# Side-chain swaps in a minibinder against a Kocuria PIN domain protein

The target, a PIN domain-containing protein from Kocuria (possibly one domain of it): MDLLLDRSVLLGVRTPERCPELAEVLRRHGHRRLFLPATVLGELLAERPDETLWAEQLELRFPGRVLPADAAVARAWGTLAATAAADPLAGLTAATALVHGLTVLTAEPGRYAGTGAPVLDASPARR

The starting binder, 65 residues long: NENEILLKLFKKYLKRLIKEGATEEWMEKINPKLVFFDADDEEFFKRAEEILKEAKEEWKKKRSQ

The site is mostly helical. It includes the target's nonpolar Leu5, Val13, Leu26, Leu53, Leu60, Phe62 and Pro63, along with its polar or charged Glu56, Gln57, Arg61 and Arg65. The binder meets it with two helices and the loop that follows them.

Every structure and binding effect here is a computed prediction, not a measurement. Each round alters the running best, which at first is the starting binder.

## Round 1

Q: The binder's loop residue Asp38 forms a salt bridge with target Arg61 and rests against target Leu34. Does glutamate in place of Asp38 push predicted affinity up or down?

A: Down, so aspartate stays. The variant cannot be placed reliably on the target. Since the charge is unchanged, the extra side-chain length is the likely problem.

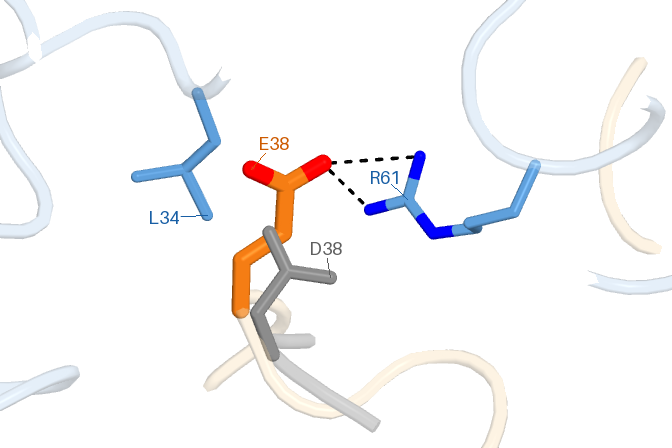
Glutamate in place of Asp38, with the old side chain gray, the new one orange, and target Leu34 and Arg61 blue. In every panel, a dashed line is a polar contact in that particular model; the description keeps to bonds found in a majority of the models.

## Round 2

Q: Glu20, in the binder's first helix, has no lasting contact with the target. How does arginine in place of Glu20 compare with the running best in predicted affinity?

A: It comes out ahead and becomes the running best. Arg20 forms a salt bridge with target Glu56, which binder Tyr13 now also touches and hydrogen-bonds. Binder Arg16 gives up its own bridge to Glu56, and binder Leu17 leaves target Leu53. Trading a negative charge for a positive one near that acid probably explains the gain.

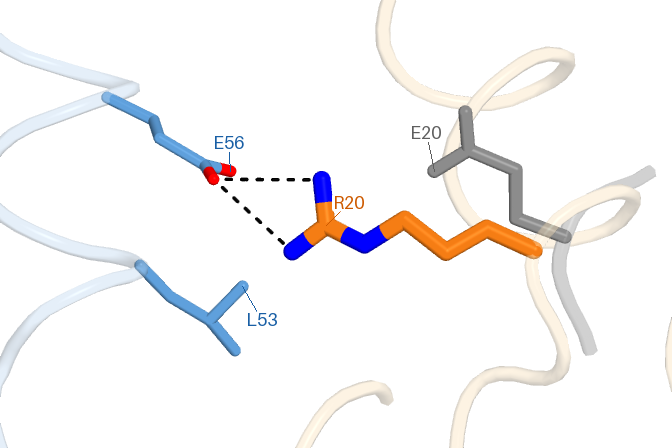
Arginine in place of Glu20, with target Leu53 and Glu56.

## Round 3

Q: In the binder's first helix, Tyr13 lies against target Glu56, Gln57 and Leu60 and hydrogen-bonds to Glu56, which Arg20 also bridges. With valine in place of Tyr13 and histidine in place of Arg20, is the variant predicted to bind less well than the running best?

A: Yes, far less well, and neither swap is kept. No dependable binding arrangement emerges. Valine lacks tyrosine's reach and hydroxyl, and histidine is mostly uncharged, so either could be responsible.

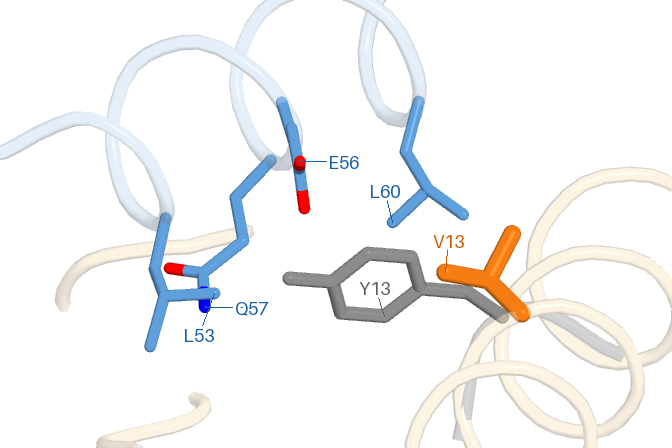
Valine in place of Tyr13, overlaid on the earlier design's pose, with target Leu53, Glu56, Gln57 and Leu60.

## Round 4

Q: Binder Asp38 still pairs with target Arg61 and touches target Leu34. Which way does serine in place of Asp38 move predicted affinity?

A: Sharply down, so aspartate remains. The binder's placement becomes uncertain. Short, neutral serine cannot form a salt bridge, which may be why it fares worse than glutamate.

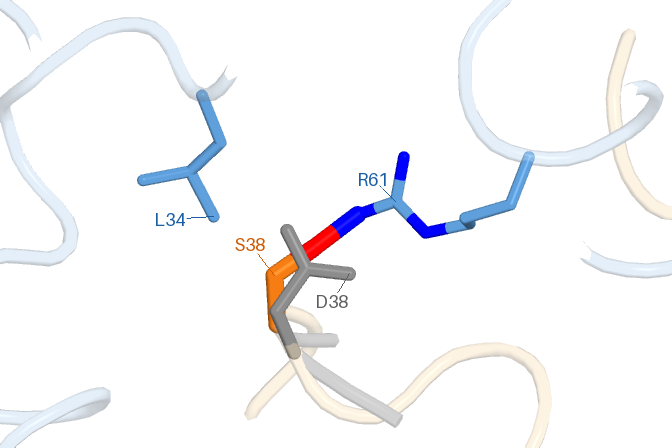
Serine in place of Asp38, with target Leu34 and Arg61.

## Round 5

Q: Phe36, in the binder's loop, leans on target Leu60 and Arg61. How does asparagine in place of Phe36 compare with the running best in modelled affinity?

A: It falls far short and is dropped. The modelled complex is too uncertain to read. A small polar amide probably cannot replace a ring that covers leucine and the hydrocarbon stretch of arginine.

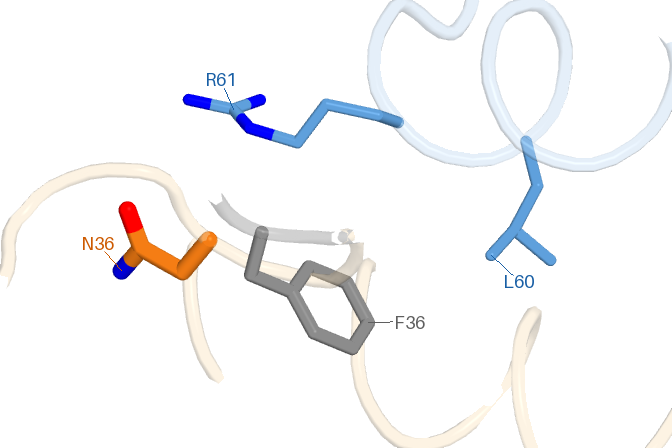
Asparagine in place of Phe36, overlaid on the earlier design's pose, with target Leu60 and Arg61.

## Round 6

Q: Binder Tyr13 hydrogen-bonds to target Glu56 while lying against it, Gln57 and Leu60. Is a variant with phenylalanine in place of Tyr13 expected to bind less well?

A: Yes, less well, so tyrosine stays. The variant has no clear position on the target. Only the hydroxyl is removed, which suggests that its hydrogen bond adds something the ring alone cannot supply.

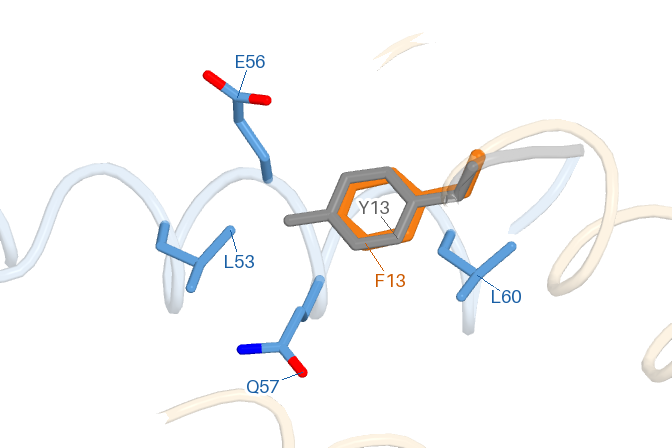
Phenylalanine in place of Tyr13, with target Leu53, Glu56, Gln57 and Leu60.

## Round 7

Q: Glu2, early in the binder's first helix, forms salt bridges with target Arg61 and Arg65. Does aspartate in place of Glu2 push computed affinity up or down?

A: Neither direction, it seems, and the running best keeps Glu2. Asp2 only grazes target Arg65. A negative charge near these arginines may be enough, even without close pairing.

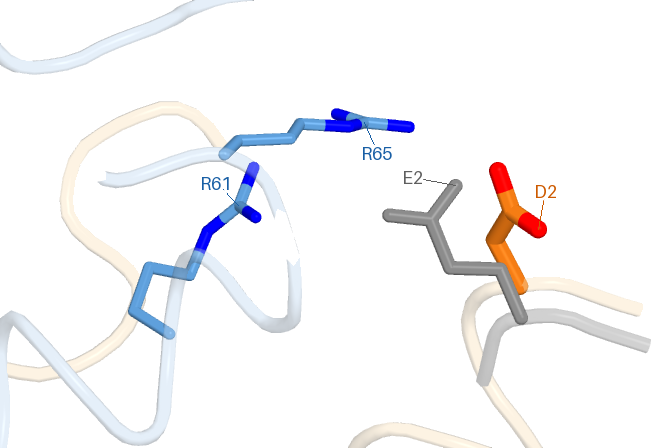
Aspartate in place of Glu2, with target Arg61 and Arg65.

## Round 8

Q: Ala39, in the binder's loop, makes no consistent contact with the target. How does isoleucine in place of Ala39 compare with the running best in predicted affinity?

A: It wins by a wide margin, and Ile39 is carried forward with Arg20. The new side chain merely brushes target Arg61, so the contacts do not explain a gain this large. One possibility is that a branched residue steadies the loop.

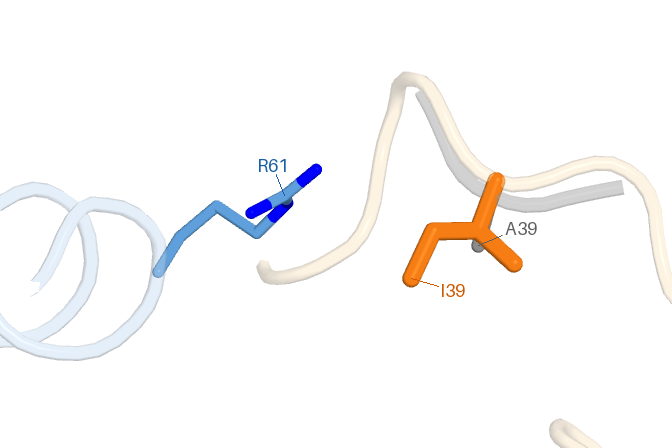
Isoleucine in place of Ala39, with target Arg61.

## Round 9

Q: Leu9, in the binder's first helix, sits against target Leu60 and Pro63. Does phenylalanine in place of Leu9 weaken predicted binding?

A: Yes, and leucine stays. Phe9 touches the same residues, while binder Phe37 gains contact with target Leu58 and binder Tyr13 no longer lies snugly against target Glu56. The bulkier ring may shift the helix unfavorably.

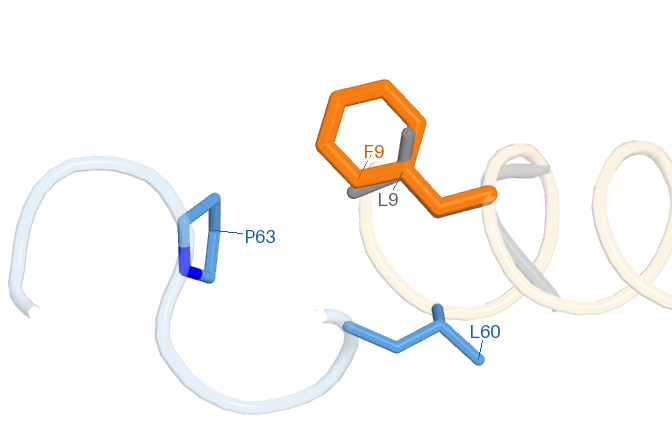
Phenylalanine in place of Leu9, with target Leu60 and Pro63.

## Round 10

Q: Binder Tyr13 engages target Glu56, Gln57 and Leu60, and binder Asp38 meets target Arg61 and Leu34. Do lysine in place of Tyr13 and glutamate in place of Asp38 push modelled affinity up or down?

A: Far down, and both are discarded. No trustworthy placement results. Glutamate is unfavorable alone in round 1, and losing the aromatic ring probably adds to the cost, even though lysine could in principle pair with target Glu56.

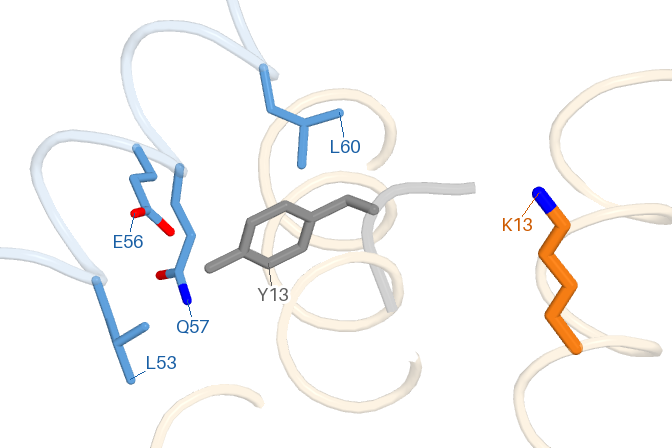
Lysine in place of Tyr13, overlaid on the earlier design's pose, with target Leu53, Glu56, Gln57 and Leu60.

## Round 11

Q: Ile30, in the binder's loop, makes glancing contact with target Gln57. How does valine in place of Ile30 compare with the running best in computed affinity?

A: It falls short, so isoleucine stays. Val30 touches Gln57 just as lightly, leaving the loss unexplained by the contacts. The smaller side chain might support the binder's own fold less well.

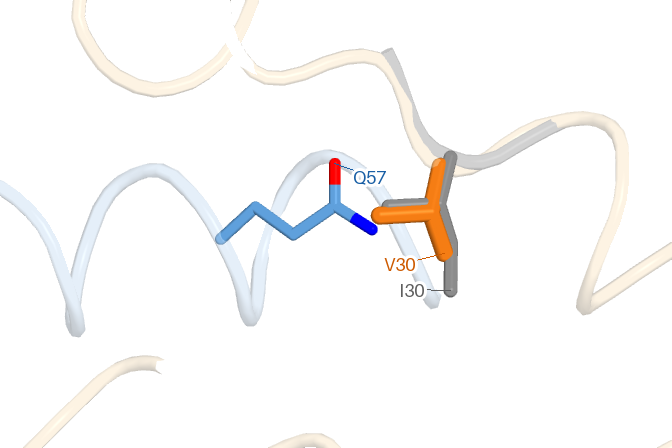
Valine in place of Ile30, with target Gln57.

## Round 12

Q: The binder's own Leu34, in the loop, rests on target Arg14, while binder Asp38 bridges to target Arg61 and touches target Leu34. With tryptophan in place of binder Leu34 and glutamine in place of Asp38, is binding predicted to be weaker?

A: Yes, much weaker, and neither swap is kept. Trp34 reaches target Val13, Arg14 and Pro16. Gln38 touches target Leu26 and Leu34 and hydrogen-bonds to the Leu26 backbone. Target Arg61 gains a backbone hydrogen bond with binder Phe37 and closer contact with binder Ile39, but its bridge to position 38 is gone. That loss may outweigh the added contacts, though tryptophan could also hurt.

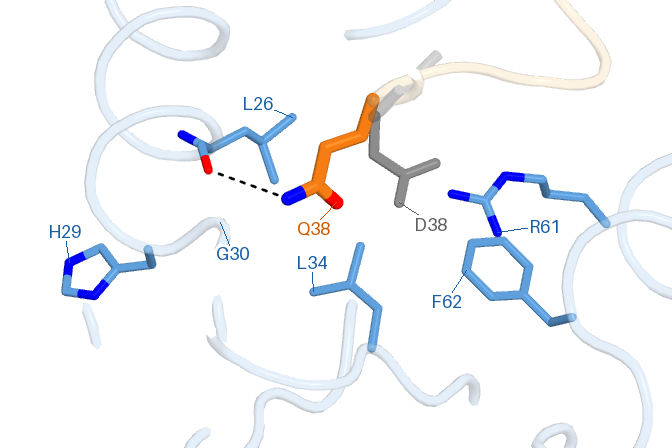
Glutamine in place of Asp38, with target residues including Leu26, Leu34, Arg61 and Phe62.

## Round 13

Q: Binder Leu34 lies against target Arg14. Does proline in place of Leu34 raise or lower predicted affinity?

A: It lowers it greatly, so leucine stays. Pro34 still touches Arg14 and shows a backbone hydrogen bond with target Trp54, so the contacts offer no explanation. Proline's restricted backbone may strain the loop.

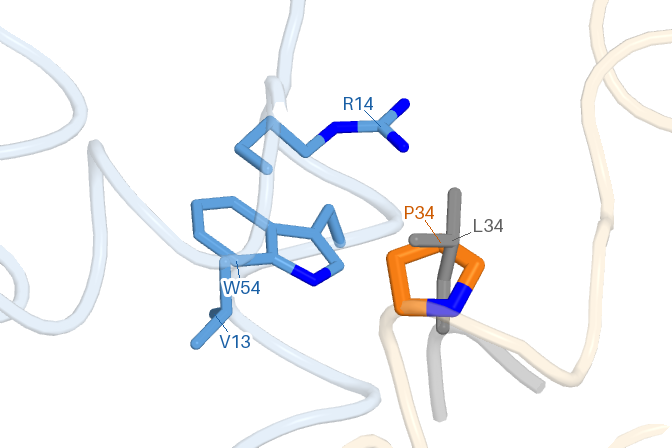
Proline in place of binder Leu34, with target Val13, Arg14 and Trp54.

## Round 14

Q: Binder Arg20 forms a salt bridge with target Glu56. How does asparagine in place of Arg20 compare with the running best in expected affinity?

A: It falls short, and arginine remains. Asn20 has no persistent partner on the target, and binder Tyr13 loses its hydrogen bond and close fit with Glu56. This mirrors round 2, suggesting that arginine also holds Glu56 where the tyrosine can use it.

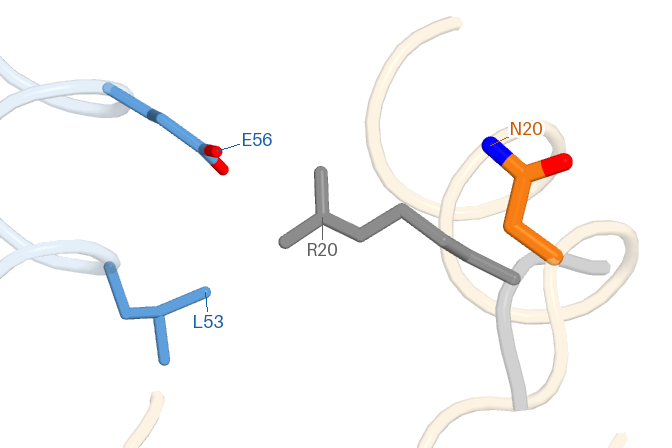
Asparagine in place of Arg20, with target Leu53 and Glu56.

## Round 15

Q: Phe37, in the binder's loop, nestles among target Leu5, Leu10, Val13, Leu26 and Phe62. Is a variant with tyrosine in place of Phe37 predicted to bind less well?

A: Yes, far less well, and it is dropped. Tyr37 keeps target Val13, Leu26 and Phe62 but loses Leu5 and Leu10. Binder Glu2 also loses its bridge to target Arg65, and binder Asp38 parts from target Leu34. This nonpolar pocket probably has neither room nor a partner for a hydroxyl.

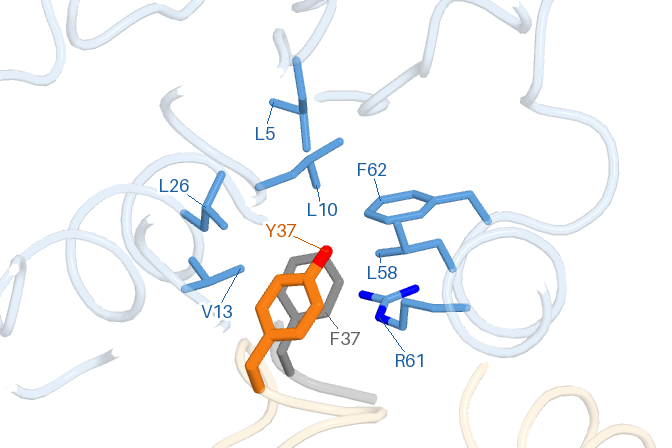
Tyrosine in place of Phe37, with target residues including Leu5, Leu10, Val13, Leu26 and Phe62.

## Round 16

Q: Lys29, in the binder's second helix, skims target Asp50, and neighboring Ile30 skims target Gln57. Do arginine in place of Lys29 and leucine in place of Ile30 push computed affinity up or down?

A: Neither, apparently, so the running best stands. Arg29 forms a salt bridge with target Glu51 but approaches the like charge of target Arg14, and these effects may cancel. Leu30 still skims Gln57, and binder Ile39 settles against target Arg61. The swaps' separate effects are unknown.

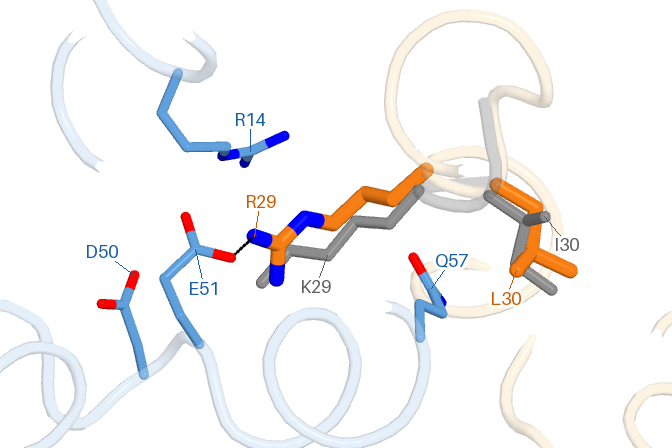
Arginine in place of Lys29 and leucine in place of Ile30, with target Arg14, Asp50, Glu51 and Gln57.

## Round 17

Q: In the running best, binder Glu2 pairs with target Arg65. How does serine in place of Glu2 compare in predicted affinity?

A: It falls short, so glutamate stays. Ser2 keeps no regular contact with the target. Since aspartate is tolerated here, the negative charge seems to matter more than the exact length.

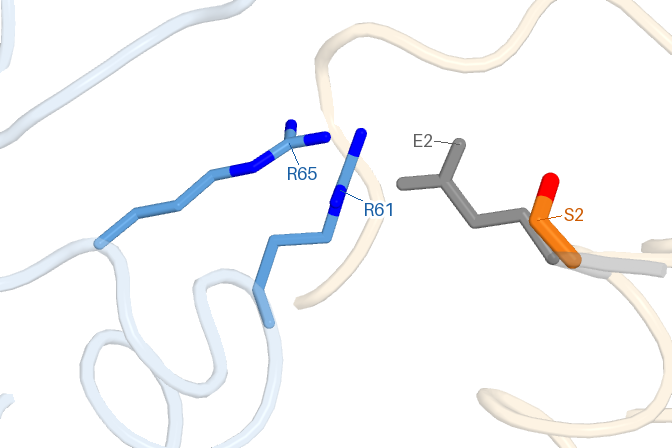
Serine in place of Glu2, with target Arg61 and Arg65.

## Round 18

Q: Binder Phe36 rests on target Arg61, which binder Ile39 touches lightly. With tyrosine in place of Phe36 and glutamate in place of Ile39, is modelled binding weaker?

A: Yes, weaker, and both are discarded. Tyr36 still meets Arg61, but Glu39 finds no stable partner. Binder Asp38 and Asp40 gain contact with target Leu26 and Arg27 respectively, while binder Leu6 leaves Arg61. Losing the isoleucine favored in round 8 is a plausible cause, though the added hydroxyl may contribute.

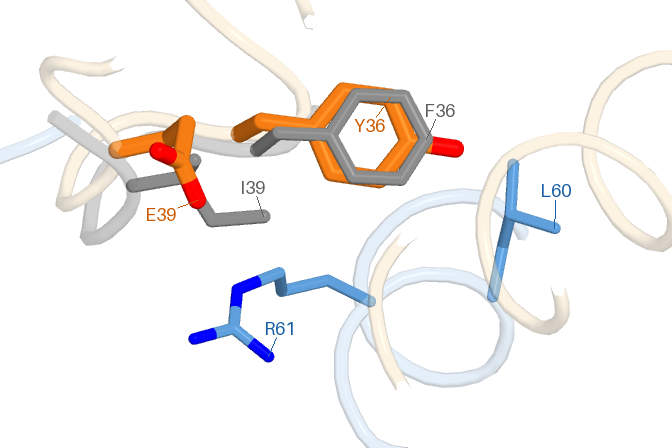
Tyrosine in place of Phe36 and glutamate in place of Ile39, with target Leu60 and Arg61.

## Round 19

Q: Leu6, in the binder's first helix, lies against target Arg61 and Pro63, and binder Ile39 grazes Arg61. Do tyrosine in place of Leu6 and valine in place of Ile39 push predicted affinity up or down?

A: Up, and both are carried forward. Tyr6 keeps leucine's contacts and adds a hydrogen bond to Arg61, while Val39 makes no lasting contact. Binder Val35 and Phe36 gain target Leu60, binder Phe37 gains target Leu58, and binder Asp38 leaves target Leu34. The hydrogen bond may help while valine preserves isoleucine's branching, but neither swap can be credited alone.

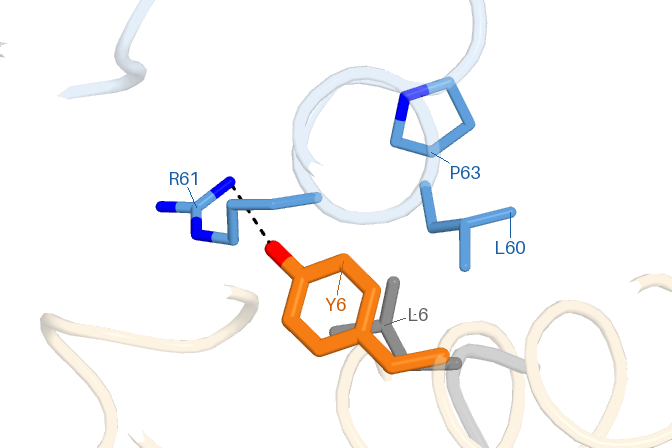
Tyrosine in place of Leu6, with target Leu60, Arg61 and Pro63.

## The overall best design

Its sequence: NENEIYLKLFKKYLKRLIKRGATEEWMEKINPKLVFFDVDDEEFFKRAEEILKEAKEEWKKKRSQ

This design differs from the start by tyrosine in place of Leu6, arginine in place of Glu20 and valine in place of Ala39. It is predicted to bind far better than the starting binder, and its interface is modelled with confidence.

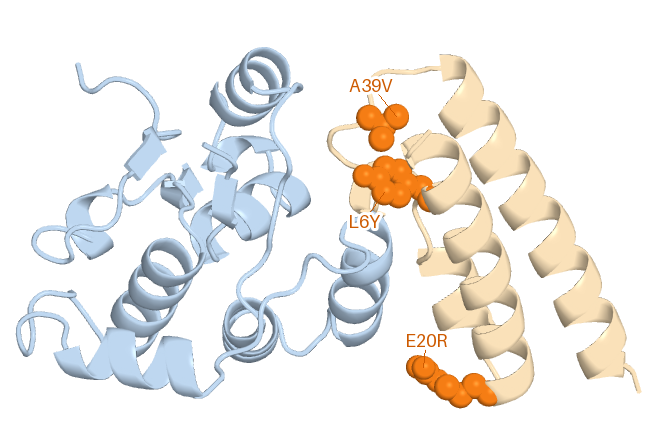
The whole final complex, with the target pale blue, the binder pale orange, and the side chains that differ from the start as orange spheres.

## What this target wants from a binder

In the binder's loop, the predictions favor phenylalanine at 37 for the pocket lined by target Leu5, Val13, Leu26, Leu58 and Phe62. Flanking it, they favor phenylalanine at 36 over target Leu60 and Arg61, and aspartate at 38, whose charge and short length both seem to suit Arg61. Leucine at 34 and a branched nonpolar residue at 39 complete the preferred loop, although 39 has little direct contact.

On the binder's first helix, they favor tyrosine at 13 and arginine at 20 together at target Glu56, leucine at 9 by target Pro63, and an acid at 2 near target Arg65. Tyrosine at 6, hydrogen-bonded to target Arg61, is favored in combination with valine at 39.

The predictions argue against a hydroxyl on the ring at 37, a small polar residue at 36, a longer or neutral residue at 38, and proline at 34. They also disfavor a bulky ring at 9, a smaller residue at 30, and removing the hydroxyl at 13 or the charge at 2 or 20.